# A nanobody against a DegV family protein

The starting design was a nanobody (VHH) directed at a DegV family protein from a Dehalococcoidia bacterium.

Starting nanobody: EVQLQESGGGLVQAGGSLRLSCAASGSIAGYKFLGWYRQAPGKQREVVAVIRGGGTTLYVDSVKGRFTISRDNAKNTVYLQMNSLKPEDTAVYYCNVNRHYTDPNEEWGKGTLVTVSS

Target, possibly a single domain: MAIKVVTDSGADLPAQLAEELGITVVPLYVRFGEEVYRDRVDISEDEFYRRLLHDPVHPSTTQPTPQDFADVYQKLSKEADGIISIHISR

All structures here were predicted, and the binding outcomes were computed from them, not measured. Numbering runs sequentially along each chain, without an antibody scheme.

The nanobody's CDR2 and nearby framework lay against the target helix bearing E45, D46, Y49, L52 and L53. CDR3 reached the same helix and target loop residues D12, L28 and D39, while CDR1 formed a salt bridge with D12. Each step swapped binder residues in the template, meaning the best design so far.

## Step 1: R52I and T102L

Binder R52 formed salt bridges with target E45 and D46 and rested on Y49. Binder T102 touched target L28 and made a backbone hydrogen bond to T61. The double swap ranked far worse. No reliable pose emerged, and the effects of the two swaps could not be separated.

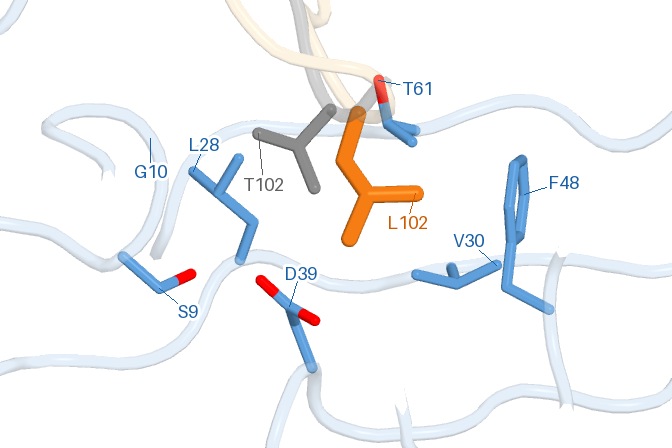
T102L is shown with the old side chain in gray, the new one in orange, and target residues including L28, F48 and T61 in blue. Here and below, any dashes link polar atoms that lie close in one sampled model; the discussion ignores those that don't recur across predictions.

## Step 2: R52I and H100S

The same arginine swap accompanied serine in place of H100, which had hydrogen-bonded to target D12. This variant was expected to be a far weaker binder. It could not be placed with confidence, and suspicion fell on R52I, the swap shared with step 1.

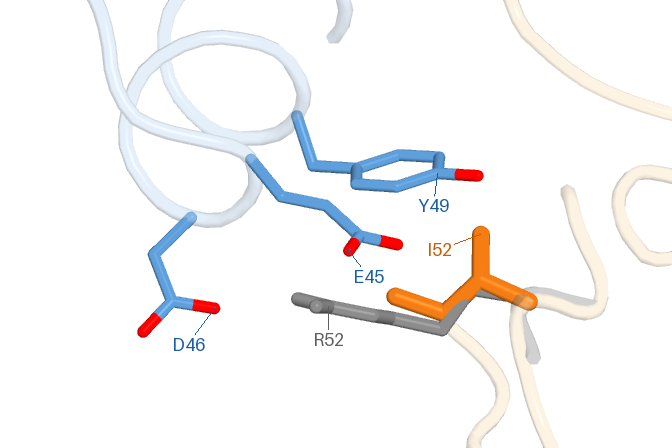
R52I is laid onto the earlier pose beside target E45, D46 and Y49.

## Step 3: T102N

Asparagine replaced the threonine next to target L28 and T61. The ranking hardly moved, and the template was retained. N102 kept the L28 contact and hydrogen-bonded to target D39 and the S9 backbone in place of T61, apparently an even trade.

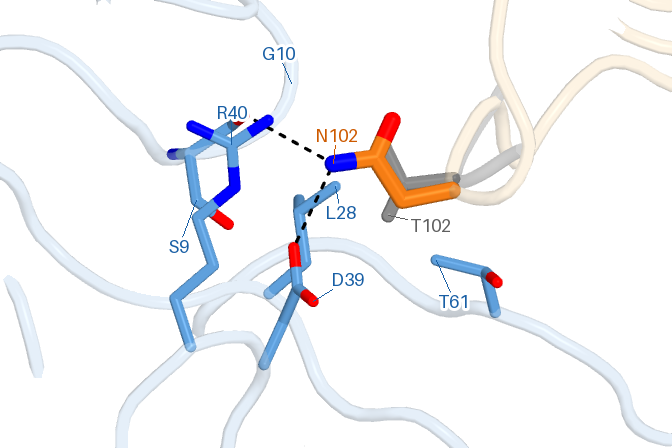
T102N appears with target S9, L28, D39 and T61.

## Step 4: L58I

In CDR2, L58 lay against target Y49 and L53. Its isomer isoleucine ranked better, and the variant became the template.

I58 touched the same pair, but the pose shifted. Binder F33 moved from target Y49 and L52 to D12, and binder H100 gained a hydrogen bond to the backbone of target S9. Branching closer to the main chain may have reseated the nanobody, with benefits away from the swap itself.

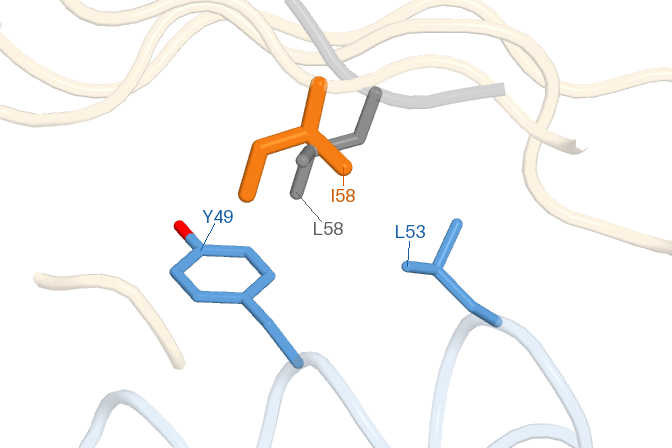
L58I is drawn beside target Y49 and L53.

## Step 5: Y101D and P104R

Binder Y101 hydrogen-bonded to target D39 and lay against E45, F48 and Y49, while binder P104 touched target L28, T61, T62 and Q63. With charges at both positions, the design ranked far worse. It adopted a different pose in which neither new residue held a steady contact. Lost ring packing and an aspartate facing acidic neighbors were both plausible causes.

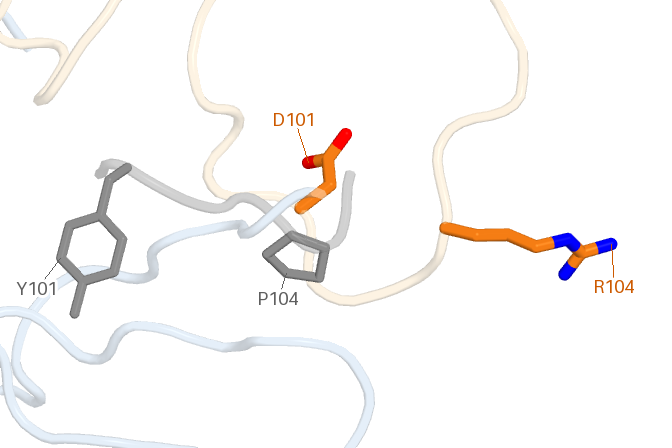
Y101D and P104R are shown with the old binder laid onto the new pose.

## Step 6: R52N

Asparagine took the place of the arginine bridging target E45 and D46. A far weaker binder was predicted, with no dependable pose. A short, neutral amide probably could not replace a positive charge paired with two carboxylates.

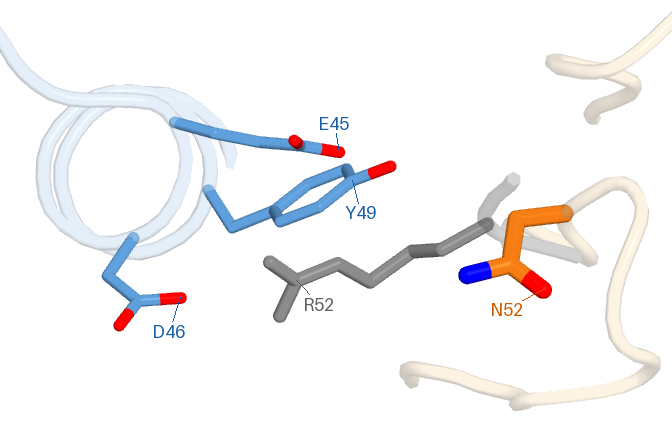
R52N appears beside target E45, D46 and Y49.

## Step 7: R52K

Lysine preserved the positive charge facing target E45 and D46. It ranked far worse and left the pose uncertain. Charge alone therefore seemed insufficient: arginine's broad, flat guanidinium group may have been needed to engage both acids while the side chain rested on target Y49.

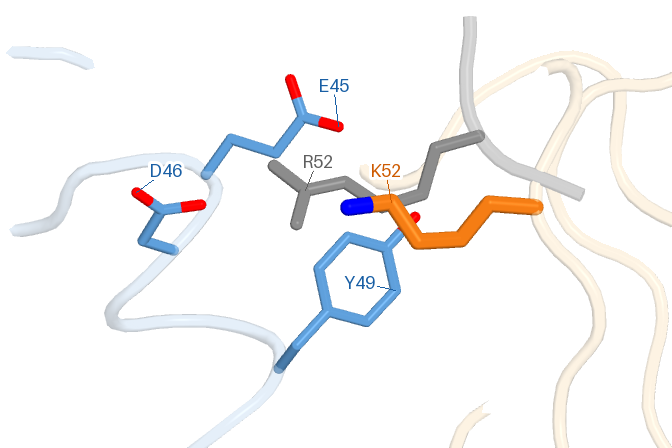
R52K is drawn with target E45, D46 and Y49.

## Step 8: D103T and N105F

Binder D103 only grazed target T61, and binder N105 brushed target Q63, S89 and R90. Swapping both ranked worse. T103 remained peripheral, whereas F105 met target H58 in a shifted pose. Binder V50 and R52 lost their packing on target Y49 and E45, respectively, which may have outweighed the new contacts.

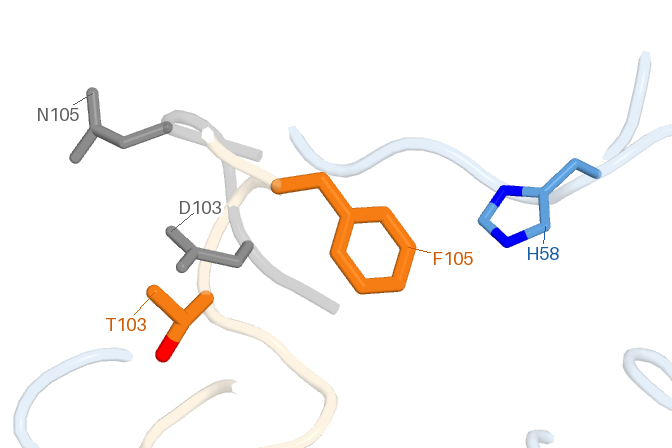
N105F and D103T are shown with target H58, the old binder laid onto the new pose.

## Step 9: T102L

In the template, T102 now touched target F48 and hydrogen-bonded to T61. The leucine variant was expected to be a weaker binder. L102 reached more widely, adding target L28, V30 and D39, but binder H100 lost its hydrogen bonds to target D12 and D39. The extra bulk probably disturbed this neighboring polar network.

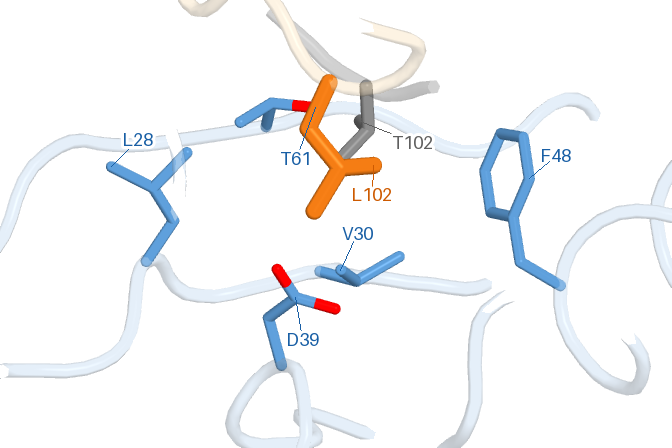
T102L sits among target L28, V30, D39, F48 and T61.

## Step 10: F33Y and T102A

Binder F33, resting on target D12 and E45, gained a hydroxyl, while T102, beside target F48 and T61, was trimmed to alanine. The pair ranked better and was carried forward in the template.

Y33 both touched and hydrogen-bonded to target D12, and A102 retained only the F48 contact. The added bond, reduced crowding, or both could explain the gain, since neither swap was tested alone.

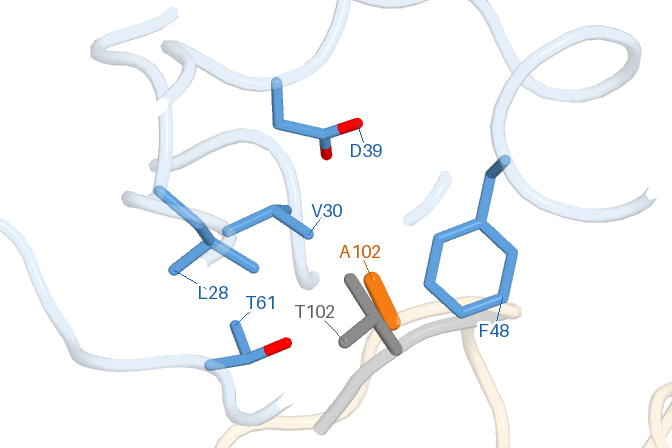
T102A is shown among target L28, V30, D39, F48 and T61.

## Step 11: K32S

Serine replaced the CDR1 lysine that formed a salt bridge with target D12. Predicted binding was essentially unchanged, so the template kept K32. S32 found no lasting partner, although binder A102 gained a backbone hydrogen bond to target T61. The bridge seemed dispensable, perhaps because binder Y33 and H100 also held D12.

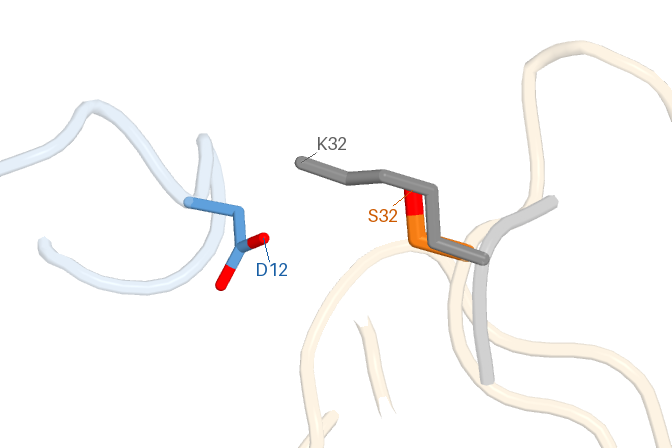
K32S appears with target D12.

## Step 12: Y33M

The tyrosine hydrogen-bonded to target D12 gave way to methionine. The result ranked far worse. M33 lay against target F48 and Y49 instead, and binder V50, R52 and H100 each lost a contact. A flexible chain apparently failed to support the surrounding interface as an aromatic ring had.

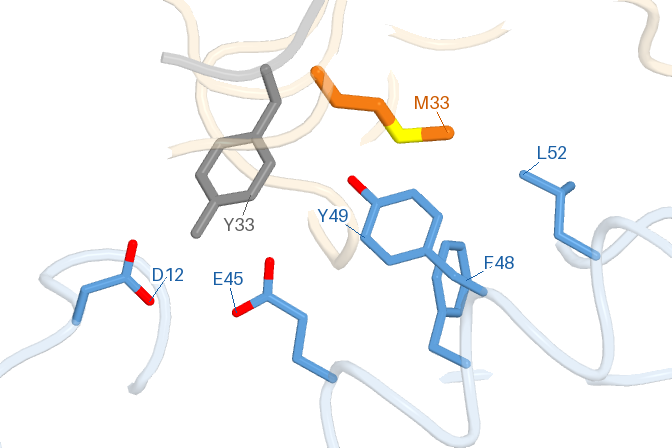
Y33M is drawn with target D12, E45, F48, Y49 and L52.

## Step 13: K32N and A102Y

Binder K32 paired with target D12, and binder A102 touched target F48. With asparagine and tyrosine in their places, the design was expected to be a far weaker binder. No trustworthy pose was found. Because serine had been tolerated at 32 and leucine unfavorable at 102, crowding by tyrosine was the likelier, though unproven, cause.

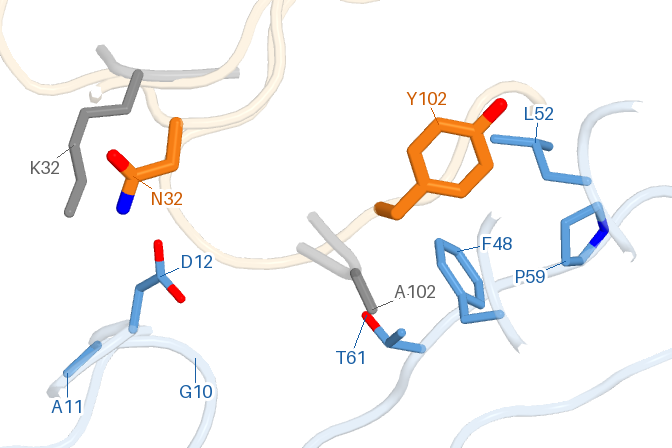
A102Y and K32N appear with target residues including D12, F48 and T61.

## Step 14: Y101K

Lysine replaced the tyrosine that lay among target D39, E45, F48 and Y49. This swap ranked far worse. K101 formed salt bridges with D39 and E45, but the pose shifted, and binder K32, V50 and R52 lost contacts. Complementary charge did not appear to compensate for the missing ring.

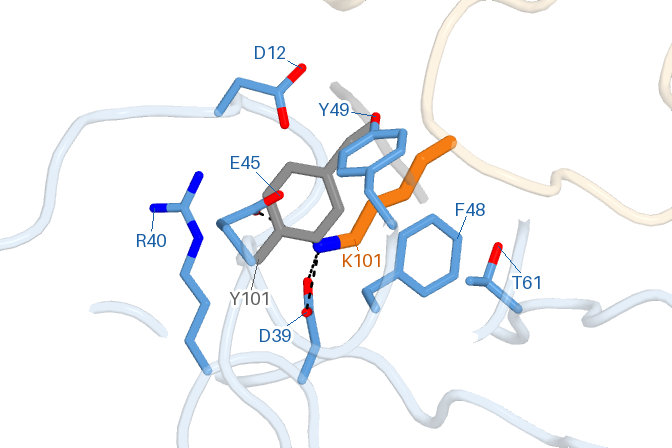
Y101K is shown with target residues including D39, E45, F48 and T61.

## Step 15: Y101L

The same tyrosine, hydrogen-bonded to target D39 and resting against the helix, became leucine. Predicted binding was far weaker, and the pose could not be settled. Hydrophobicity alone seemed inadequate at a site where tyrosine supplied both a flat surface and a polar tip.

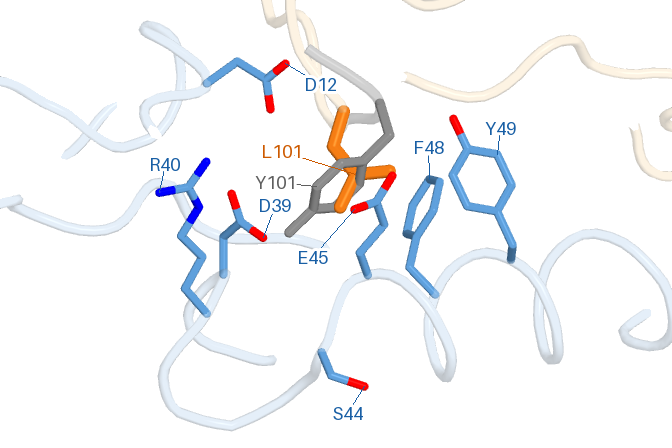
Y101L appears with target residues including D39, E45, F48 and Y49.

## Step 16: H100M

Binder H100 hydrogen-bonded to target D12, D39 and the S9 backbone. Methionine there ranked far worse. It touched target G10 and L28 but made none of those bonds, suggesting that this polar site needed a hydrogen-bonding partner as well as packing.

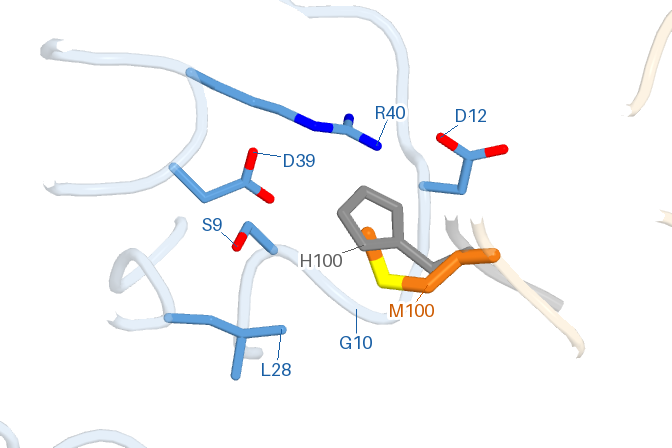
H100M is drawn among target S9, G10, D12, L28, D39 and R40.

## Step 17: I58L and H100Y

Binder I58, against target Y49 and L53, reverted to leucine, and tyrosine replaced the histidine bonded to target S9, D12 and D39. The variant ranked about level with the template and was not adopted.

L58 kept the same partners, while Y100 hydrogen-bonded to target D39, R40 and the S9 backbone. Another polar ring thus seemed acceptable, although opposing effects of the two swaps may have canceled.

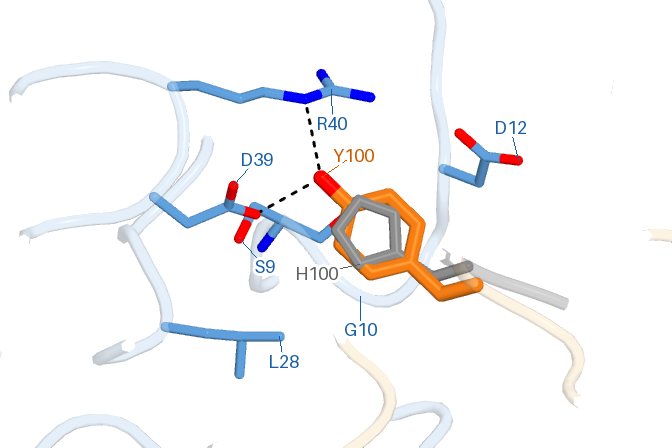
H100Y sits among target S9, G10, D12, L28, D39 and R40.

## Step 18: D103S

Binder D103, which only skimmed target T61, became serine. The ranking stayed about the same, and the template stood. S103 lightly brushed target T61 and R90, consistent with a position that contributed little.

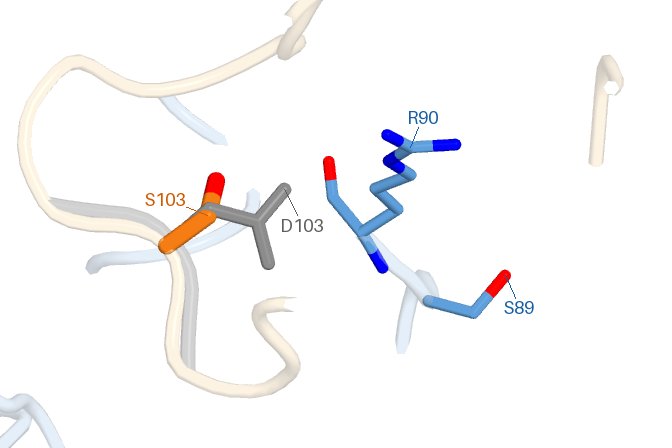
D103S is shown with target S89 and R90.

## The resulting design

The best design was the template from step 10, carrying F33Y, L58I and T102A. It ranked far better than the start, and its interface was predicted with moderate confidence.

Final nanobody: EVQLQESGGGLVQAGGSLRLSCAASGSIAGYKYLGWYRQAPGKQREVVAVIRGGGTTIYVDSVKGRFTISRDNAKNTVYLQMNSLKPEDTAVYYCNVNRHYADPNEEWGKGTLVTVSS

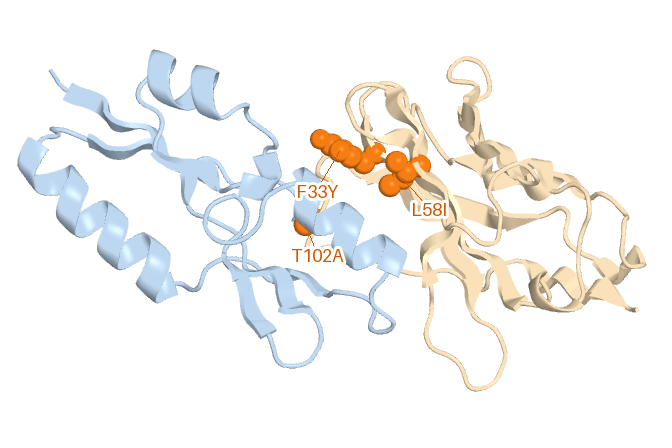
The whole complex shows the target in pale blue and the binder in pale orange, with the side chains changed by F33Y, L58I and T102A as orange spheres.

## What the target wanted from a binder

The predictions favored a binder that met the target's acidic residues with flat, hydrogen-bonding groups. Binder R52 bridged target E45 and D46, and binder Y101 bonded to target D39 while covering F48 and Y49. No replacement tried at either position held up. Around target S9 and D12, the models preferred a polar ring at binder position 100, histidine or possibly tyrosine, and an aromatic ring at 33, tyrosine in the best design.

Binder V47, V50 and I58 supplied hydrophobic cover for target Y49, L52 and L53, with isoleucine ahead of leucine in the direct comparison. Binder position 102 suited a small side chain, while 32 and 103 each tolerated serine. The predictions disfavored bulk at 102, flexible chains in place of the rings at 33, 100 and 101, and even lysine for R52. New contacts that came at the expense of these central ones were generally a poor trade.